Designing a Minibinder for RutA, One Variant at a Time

The surface this binder covers on RutA, a bacterial pyrimidine monooxygenase, combines hydrophobic side chains on strands, aromatic rings on helices, and loops rich in serine and glycine. The binder has 71 residues and three helices. Every structure and binding effect described here is predicted by computation, not measured.

Target sequence: MSTTKKATEVGVFIPVGNNGWVASVNAPPTPGNYEHNLQVTRLAEQLGFDFALSMAKWRGYGGPSRHWDTTLESLTTMAALAQATSSIKIWGTVHMMIFPPAVVAKMVSTIDQISNGRVGLNLVSGSNPHDLGQLGLWKPLDHAGRYELADEWIKVVKRLWTEDRVDHKGRFYELTDCMSNPKPSRPPTLICAGASDRGFQFTIDNCDASFFTASDDDASLQRGKRAKELAAKAGKPEFKSYGLFTLIPGETDALAQARLDHFDDGVDRIALATQTAEYSSDVSAKQNFAAQYFIDQGARVSSVLGGAMTGSAETLARRVARTIIEAELDGITLIVPDFIEDLRFVGERVLPLLEEFGVTTRAGATTRAAA

Starting binder sequence: SEVEAFRKQLMALQEQYMDKFMNSDETLDAVFEAFYDEAKDLAGDNPDFQEAAQASQAQLLFRMLMAKLFT

Modelled complex:
């Protein structure tokens, strides 16, 4: 078995929703529009990033910050970004309950042509009652039923990508003599962030990679290692794991922490309460006990929902590299508060330093050569 | 220390409730309340343990929301 050192892939989770992932009136300007996301994606490509990923969100959370009240649709945005870039992979997100599989099969094949083979697809199957409800697409499926739908959905997509004509009759979809052209030039990369046991099994069975929130605590590190072990036992030694990091850089650790403190000073408690209500038994924030936790003012509340690593370039490089090595990550996906200035800081100052901690990235090598 | 051991006990409890949240149709508010009821009982009358239980409840809430970022 070769032990050749392999470069860690680096991506950016682009801010198609306003504020990015800082639910605060103090968030850096992040308008959730195409012009900004084009600038971000081109900067990521210039910095040597391997991919850009966009989320799928349909209903925002309001509040003083209007958090995610403006969001771009993921696949159409990535089609435009594919045309506007030349090398960065472009990964869109689809919720399988929103889009019929035959529609997505053709949309992805079209983006494949626009991108010259750079397209990938992140699959979502979870409960999103606010999004699905406002679209009139909510289905009364339990957890197992949602994954049964997901299994059927992806099977139909894959058949349409390879077969001339498809006849299919299942619990959720029926296709008669269905054709779908063009075909993709190569199998599109498939990713899923299923965090449950069933969701992870779906991901191993159907996808090329698992995506999860990464941290440097022992439990998260062991989850990453276990994921790779389970994939190998399933006969998929090439299966990849990607970790999501929210990084808040500063010139010093103290300055980075002060930035987070400033964001937290402006935290949008109403938006967070609304988001909490989406996953609760009562959709009204005023009537939801867990949602009221944010409003009661006694709660310690962070504006950064994914959690954040704060620090100087060296602190961030050390923590990120440790996490990559110990959780056996094949790639990382980055969120930052300011997707221009912080992304530049991370690309120019943090990623090259990963080498000093045993981690090689194409992005880090690119920015070292340009300096 | 006793508080550090209690925090470890709370983390194990969080993993149980996160697993329930992620692998079932339990709602966020149901899990949030059930966790705190159990953590509060484990804390008893000790004010340091009660403070740790409240902090742990807040941590669980953010973990549940974080887990849904990609769904």
């Amino acid at each position: 078995m070769s032990t050749t050192k392999k470069a860690t892939e680096v991506g950016v989770f682009i801010p198609v929703g306003n504020n990015g992932w800082v639910a605060s009136v103090n968030a850096p300007p992040t308008p959730g529009n195409y012009e900004h996301n084009l600038q971000v994606t081109r900067l990521a490509e210039q910095l040597g990033f391997d991919f850009a990923l966009s989320m799928a969100k349909w209903r925002g959370y309001g509040g003083p910050s209007r958090h995610w009240d403006t969001t771009l649709e993921s696949l159409t945005t990535m089609a435009a970004l594919a045309q506007a870039t030349s090398s960065i992979k472009i990964w869109g997100t689809v919720h399988m309950m929103i889009f019929p599989p035959a529609v997505v099969a053709k949309m992805v094949s079209t983006i494949d042509q626009i991108s010259n083979g750079r397209v990938g697809l992140n699959l979502v199957s979870g409960s999103n009652p606010h999004d699905l409800g406002q679209l009139g697409l909510w289905k009364p499926l339990d957890h197992a039923g949602r994954y049964e739908l997901a299994d059927e959905w992806i099977k139909v997509v894959k058949r349409l990508w390879t077969e001339d004509r498809v006849d299919h009759k299942g619990r959720f979809y029926e296709l008669t003599d269905c054709m779908s052209n063009p075909k993709p030039s190569r199998p599109p990369t498939l990713i899923c962030a299923g965090a449950s046991d069933r969701g992870f099994q779906f991901t191993i069975d159907n996808c090329d990679a698992s995506f999860f929130t990464a941290s440097d605590d022992d439990a998260s590190l062991q989850r990453g290692k276990r994921a790779k072990e389970l994939a190998a036992k399933a006969g998929k030694p090439e299966f990849k794991s990607y970790g999501l990091f929210t990084l808040i850089p500063g010139e010093t650790d103290a300055l980075a922490q002060a930035r987070l403190d400033h964001f937290d000073d402006g935290v949008d408690r109403i938006a967070l309460a609304t988001q909490t209500a989406e996953y609760s038994s009562d959709v009204s924030a005023k009537q939801n006990f867990a949602a009221q936790y944010f409003i009661d003012q006694g709660a310690r509340v962070s504006s950064v929902l994914g959690g954040a690593m704060t620090g100087s370039a060296e602190t961030l490089a050390r923590r990120v590299a440790r996490t990559i090595i110990e959780a056996e990550l094949d790639g990382i996906t980055l969120i930052v508060p300011d997707f221009i200035e912080d992304l530049r800081f991370v690309g120019e100052r943090v990623l090259p330093l990963l080498e000093e901690f045993g981690v090689t990235t194409r992005a880090g090598a690119t920015t070292r050569a340009a300096a | 220390s006793e508080v550090e051991a209690f925090r470890k006990q709370l983390m194990a409890l969080q993993e149980q409730y996160m697993d329930k949240f992620m692998n079932s149709d339990e709602t966020l508010d149901a899990v949030f309340e059930a966790f705190y009821d159990e953590a509060k009982d484990l804390a008893g009358d000790n004010p340091d343990f009660q403070e740790a239980a409240q902090a742990s409840q807040a941590q669980l809430l953010f973990r549940m929301l974080m887990a849904k970022l990609f769904t």

Each variant is made from the running best, initially the starting binder, and is compared with it. Residues belong to the binder unless marked as the target's.

Problem: What happens when Asp19, in helix 1, changes to Asn?

Solution: Predicted affinity holds steady, and Asp19 stays. The aspartate lies near target Asp197, a like charge, while the neutral asparagine has no lasting partner. Any relief from repulsion may be offset by lost contacts, including those of Met22 and Asn23 with target Ser196.

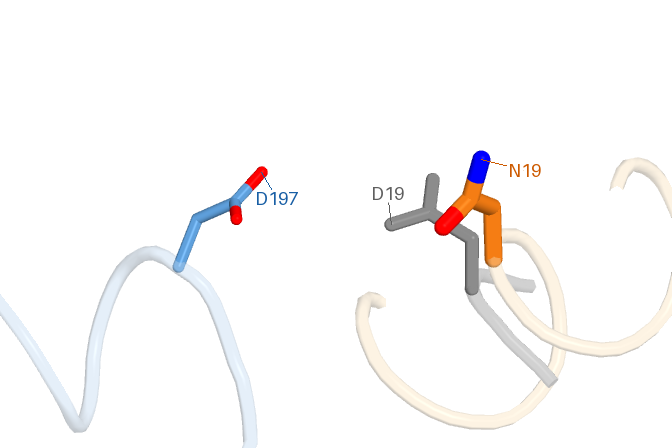
Asp19 to Asn beside target Asp197, with the old side chain gray, the new one orange and the target blue. These views use one predicted model apiece and draw its polar contacts as dashes; the text counts only contacts that most of the models share.

Problem: How does Leu69 to Ala, in helix 3, fare?

Solution: The variant is level by the score and is set aside. Leucine rests against target Trp68, whereas alanine only grazes target Gln275 and Tyr279. The tryptophan contact appears dispensable.

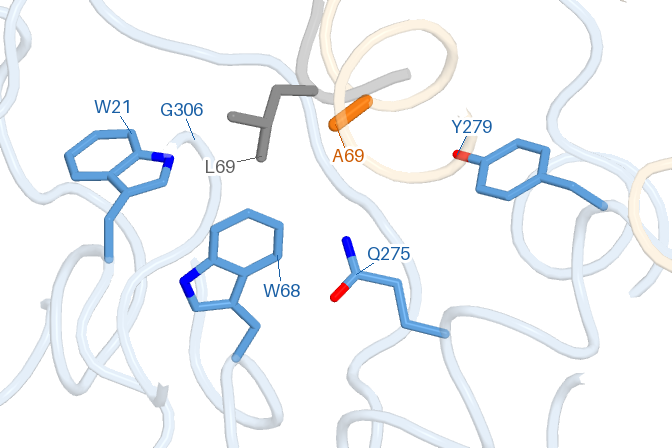
Leu69 to Ala, with target Trp68, Gln275 and Tyr279.

Problem: What follows from Glu33 to Gly in helix 2?

Solution: Predicted affinity is about the same, so Glu33 remains. Glycine gives up most of the glutamate's contact with target Phe289, but Asp29 trades its hydrogen bonds to target Ser281 for one to the backbone of that phenylalanine, which may compensate.

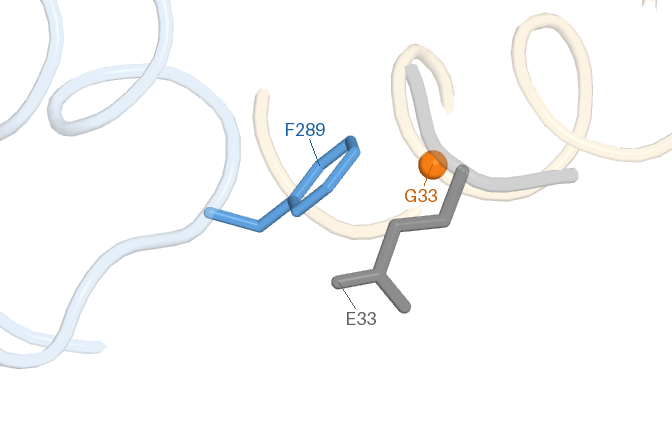
Glu33 to Gly, with target Phe289.

Problem: What does Leu28 to Thr do at the start of helix 2?

Solution: Predicted affinity decreases, and Leu28 is retained. Leucine lies against target Thr276 and Tyr279 and shares a backbone hydrogen bond with the latter. The variant cannot be placed reliably, so its contacts are unknown, but the shorter, more polar threonine plausibly fills this spot less well.

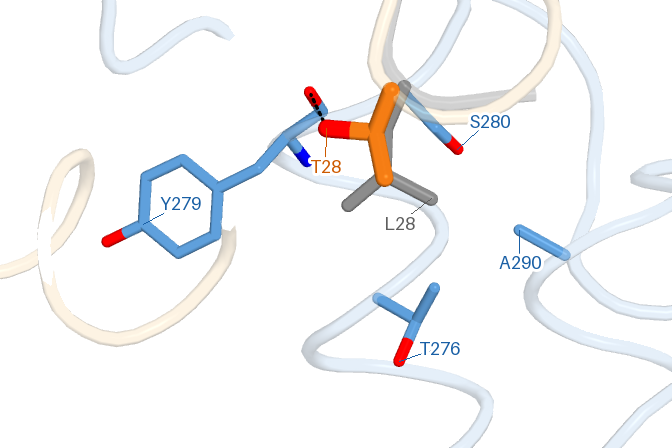
Leu28 to Thr, with target Thr276 and Tyr279.

Problem: How does the binder respond to Asn23 to His in helix 1?

Solution: It is expected to be a weaker binder, and Asn23 stays. Asparagine touches target Ser196 and Asp197 and hydrogen-bonds to the latter's backbone. With histidine the modelled arrangement is uncertain; perhaps the bulkier ring cannot reproduce the amide's bonding geometry.

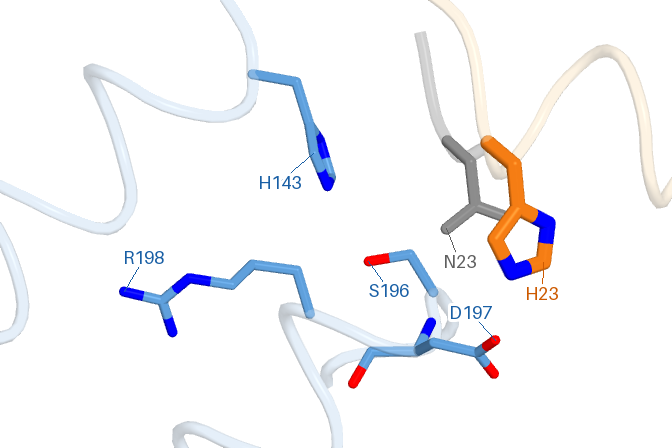
Asn23 to His, with target Ser196 and Asp197.

Problem: What comes of Ala67 to Tyr in helix 3?

Solution: Predicted affinity increases, making this variant the running best. Alanine has no stable contact, while tyrosine reaches target Ala195. The large ring probably covers surface that a methyl group leaves open, outweighing the loss of Phe70's contact with target Ala193.

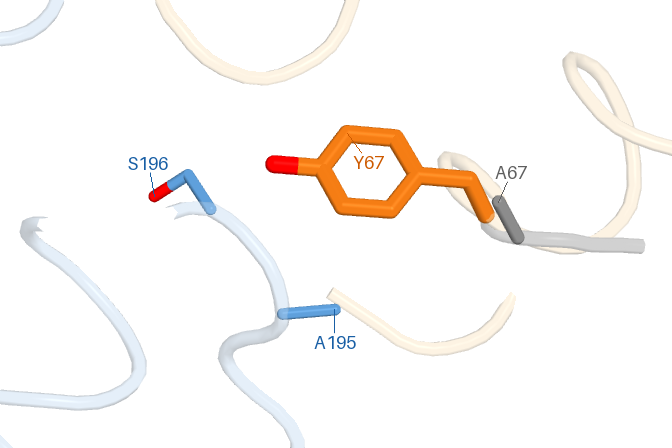
Ala67 to Tyr, with target Ala195 and Ser196.

Problem: Does Thr71 to Gln, at the binder's tail, make a difference?

Solution: Predicted affinity hardly moves, and Thr71 is kept. A hydrogen bond between the threonine's backbone and that of target Gly126 gives way to simple contact with the same glycine, apparently an even trade.

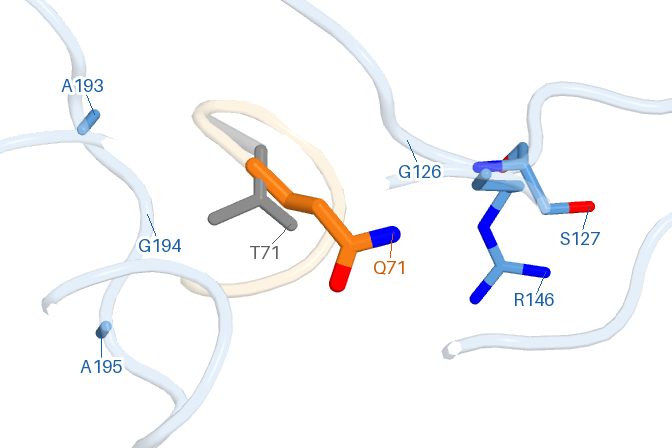
Thr71 to Gln, with target Gly126, Ser127 and Ala193.

Problem: What if Asn23 to His in helix 1 is combined with Asp29 to His in helix 2?

Solution: The variant is far inferior by the score and is dropped. In the running best, Asn23 hydrogen-bonds to target Asp197 and Asp29 to target Ser281, but the double variant has no trustworthy placement. His23 was unfavorable alone and likely contributes, although the share owed to His29 is not isolated.

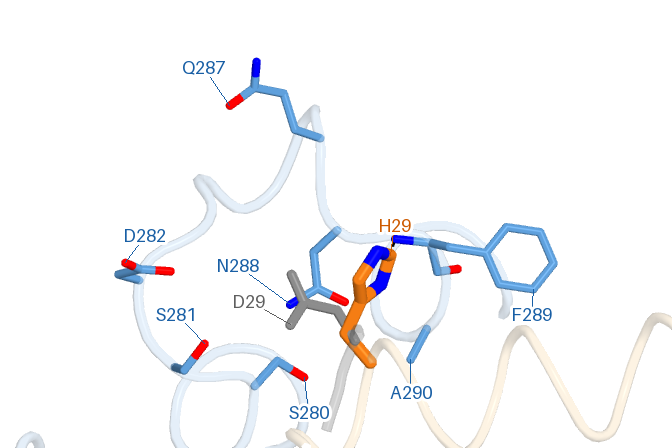
Asp29 to His, with target Ser280, Ser281 and Asp282.

Problem: How does Asp29 to Pro fare as a single substitution?

Solution: It ties by the score, leaving Asp29 in place. Proline loses the hydrogen bonds to target Ser281 and sits against target Ser280 and Asn288, while Leu28 loses its backbone bond to target Tyr279. Proline often suits the first turn of a helix, which may offset these losses.

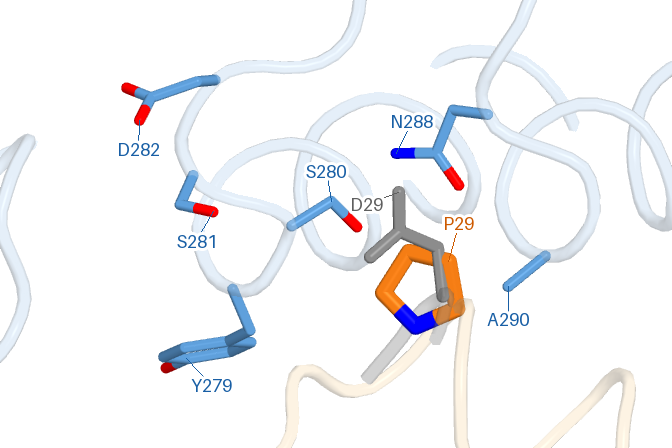
Asp29 to Pro, with target Ser280, Ser281 and Asn288.

Problem: What is the effect of Thr27 to Ser, in the loop before helix 2?

Solution: Predicted affinity is essentially unchanged, and Thr27 stays. Both residues touch target Ser280 and Ser281, suggesting that threonine's extra methyl group adds little.

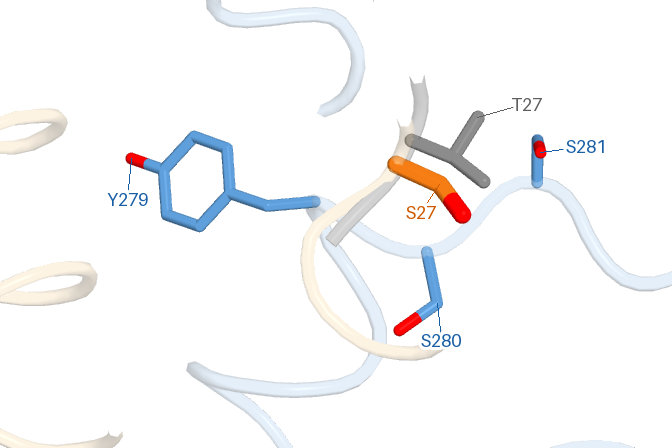
Thr27 to Ser, with target Ser280 and Ser281.

Problem: Where does Phe70 to Leu, at the end of helix 3, lead?

Solution: This variant is expected to be a stronger binder, and Leu70 joins Tyr67 in the running best. Phenylalanine meets target Phe13 and Leu244; leucine keeps both and adds target Phe211. Its smaller, branched side chain may fit these hydrophobic strand residues better than a flat ring. A new hydrogen bond from Thr71's backbone to target Ser125 could also help.

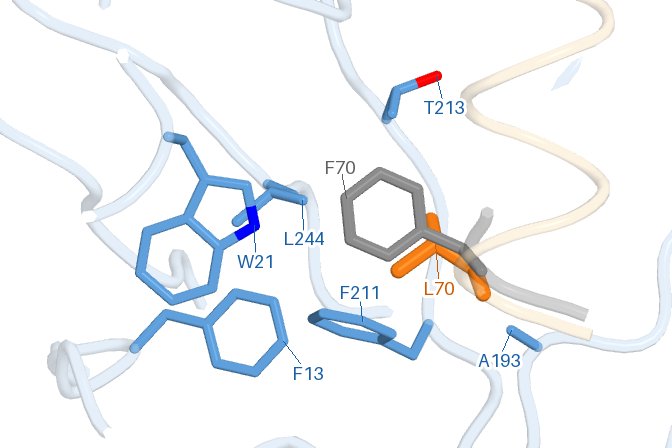
Phe70 to Leu, with target Phe13, Phe211 and Leu244.

Problem: What do Ala58 to Ser and Phe62 to Ser do together in helix 3?

Solution: The pair is superior by the score, and both enter the running best. Ala58's contact with target Tyr293 disappears, as do Phe62's with target Phe294, Ser302 and Leu305. Instead, Ser58 hydrogen-bonds to the backbone of target Arg300, and Ser62 to that of target Gly306. Elsewhere, Asp29 gains contacts with target Asn288 and Phe289, while Asp25 loses its salt bridge to target Arg146. Small hydroxyl groups may suit this target loop's accessible backbone, but neither serine can be credited alone.

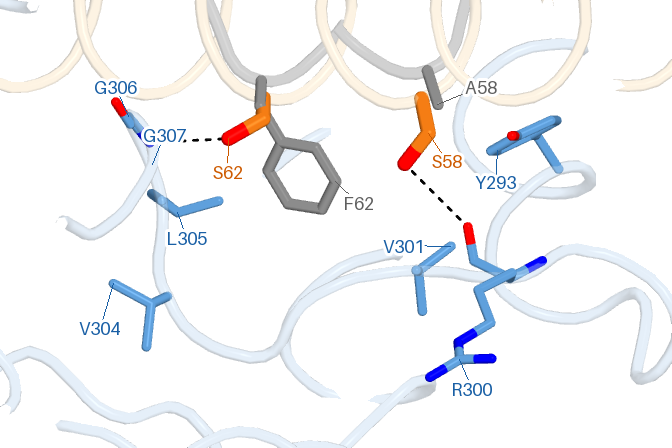
Ala58 to Ser and Phe62 to Ser, with target Tyr293, Arg300, Leu305 and Gly306.

Problem: How does Met11 to Arg, in helix 1, compare?

Solution: Expected binding is similar, so Met11 remains. Methionine only brushes target Asp217 and Ala219, whereas arginine forms a salt bridge with that aspartate and a hydrogen bond with target Ser220. Such polar pairs may only just repay the cost of shedding water.

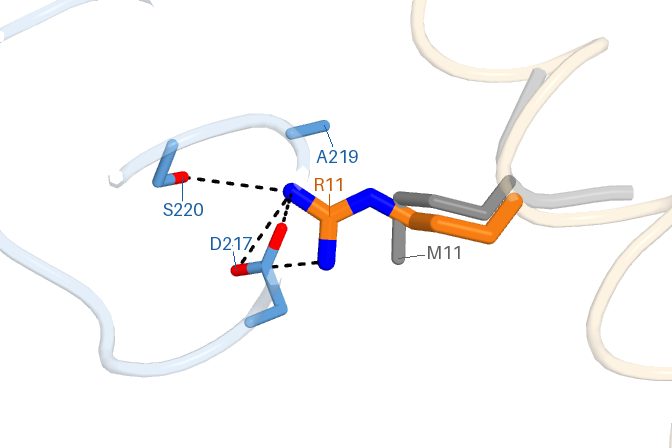
Met11 to Arg, with target Asp217, Ala219 and Ser220.

Problem: What happens with Leu70 to Trp in helix 3?

Solution: Predicted affinity decreases, and Leu70 is kept. Tryptophan still meets target Phe13 and Leu244 but exchanges target Phe211 for target Trp21. Since leucine also outranks phenylalanine, this site seems to prefer a compact aliphatic group to an aromatic one.

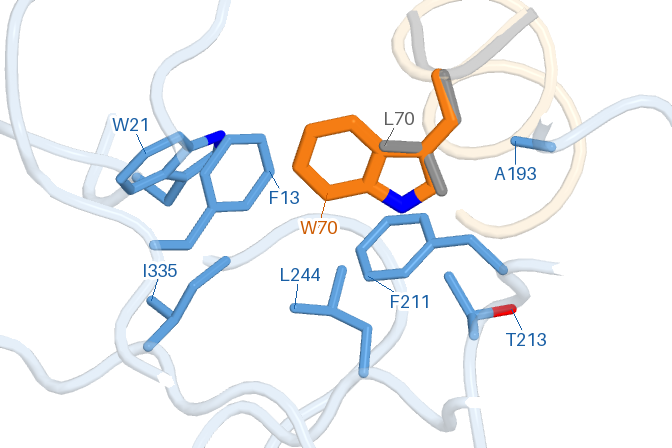
Leu70 to Trp, with target Phe13, Trp21, Phe211 and Leu244.

Problem: What does the charge reversal Asp29 to Lys do in helix 2?

Solution: The score shows no real change, and Asp29 stays. Lysine turns a like-charge approach to target Asp282 into a salt bridge, but gives up the aspartate's hydrogen bonds to the backbone of target Phe289 and Ala290. Phe32, Glu33 and Tyr36 also lose contacts there, so gains and losses may cancel.

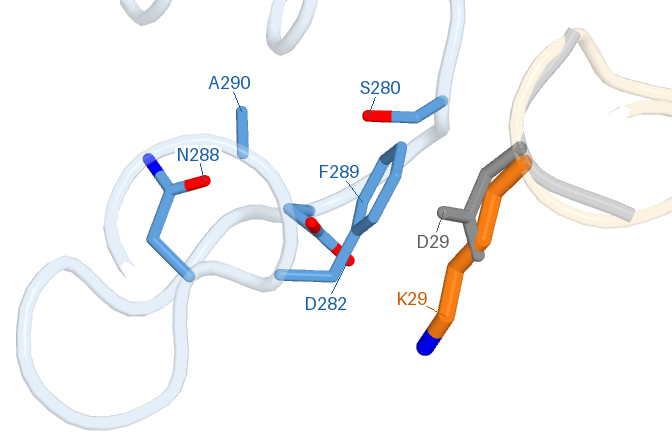
Asp29 to Lys, with target Asp282, Phe289 and Ala290.

Problem: What results from Met22 to Glu in helix 1?

Solution: Predicted affinity is comparable, and Met22 is retained. Methionine lies against target Ala195 and Ser196. Glutamate keeps the serine contact and swaps the other for a salt bridge with target Arg223, seemingly of similar worth.

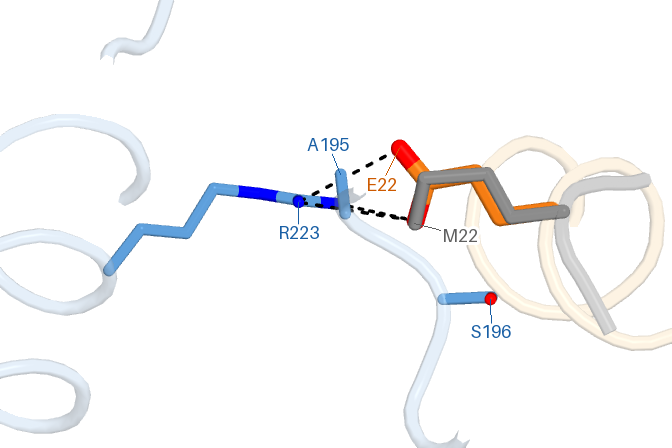
Met22 to Glu, with target Ala195, Ser196 and Arg223.

The best design overall carries Ala58 to Ser, Phe62 to Ser, Ala67 to Tyr and Phe70 to Leu. It is far superior to the start by the score, and its interface is modelled with confidence.

Final binder sequence: SEVEAFRKQLMALQEQYMDKFMNSDETLDAVFEAFYDEAKDLAGDNPDFQEAAQASQSQLLSRMLMYKLLT

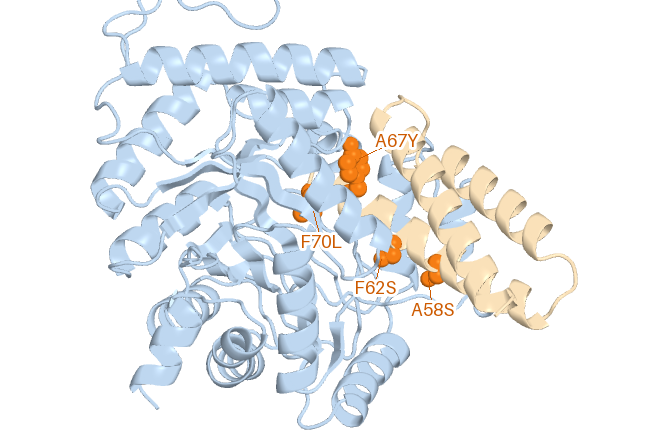
The final complex, with the target pale blue, the binder pale orange and the side chains that differ from the start as orange spheres.

The predictions favor a helix 3 with mixed chemistry: leucine at 70 against target Phe13, Phe211 and Leu244, tyrosine at 67 reaching target Ala195, and serines at 58 and 62, taken as a pair, bonding to target loop backbone. They also favor Asn23's amide beside target Asp197 and Leu28's hydrophobic side chain against target Tyr279. Phe32, Tyr36, Leu61 and Leu65 cover aromatic residues on the target's helices, though no variant tests them.

The substitutions to avoid, by prediction, are histidine at 23, threonine at 28, and phenylalanine or tryptophan at 70. New salt bridges from positions 11, 22 and 29 bring no expected gain, which suggests that side-chain fit and bonds to the target's backbone matter more here than added charge pairs.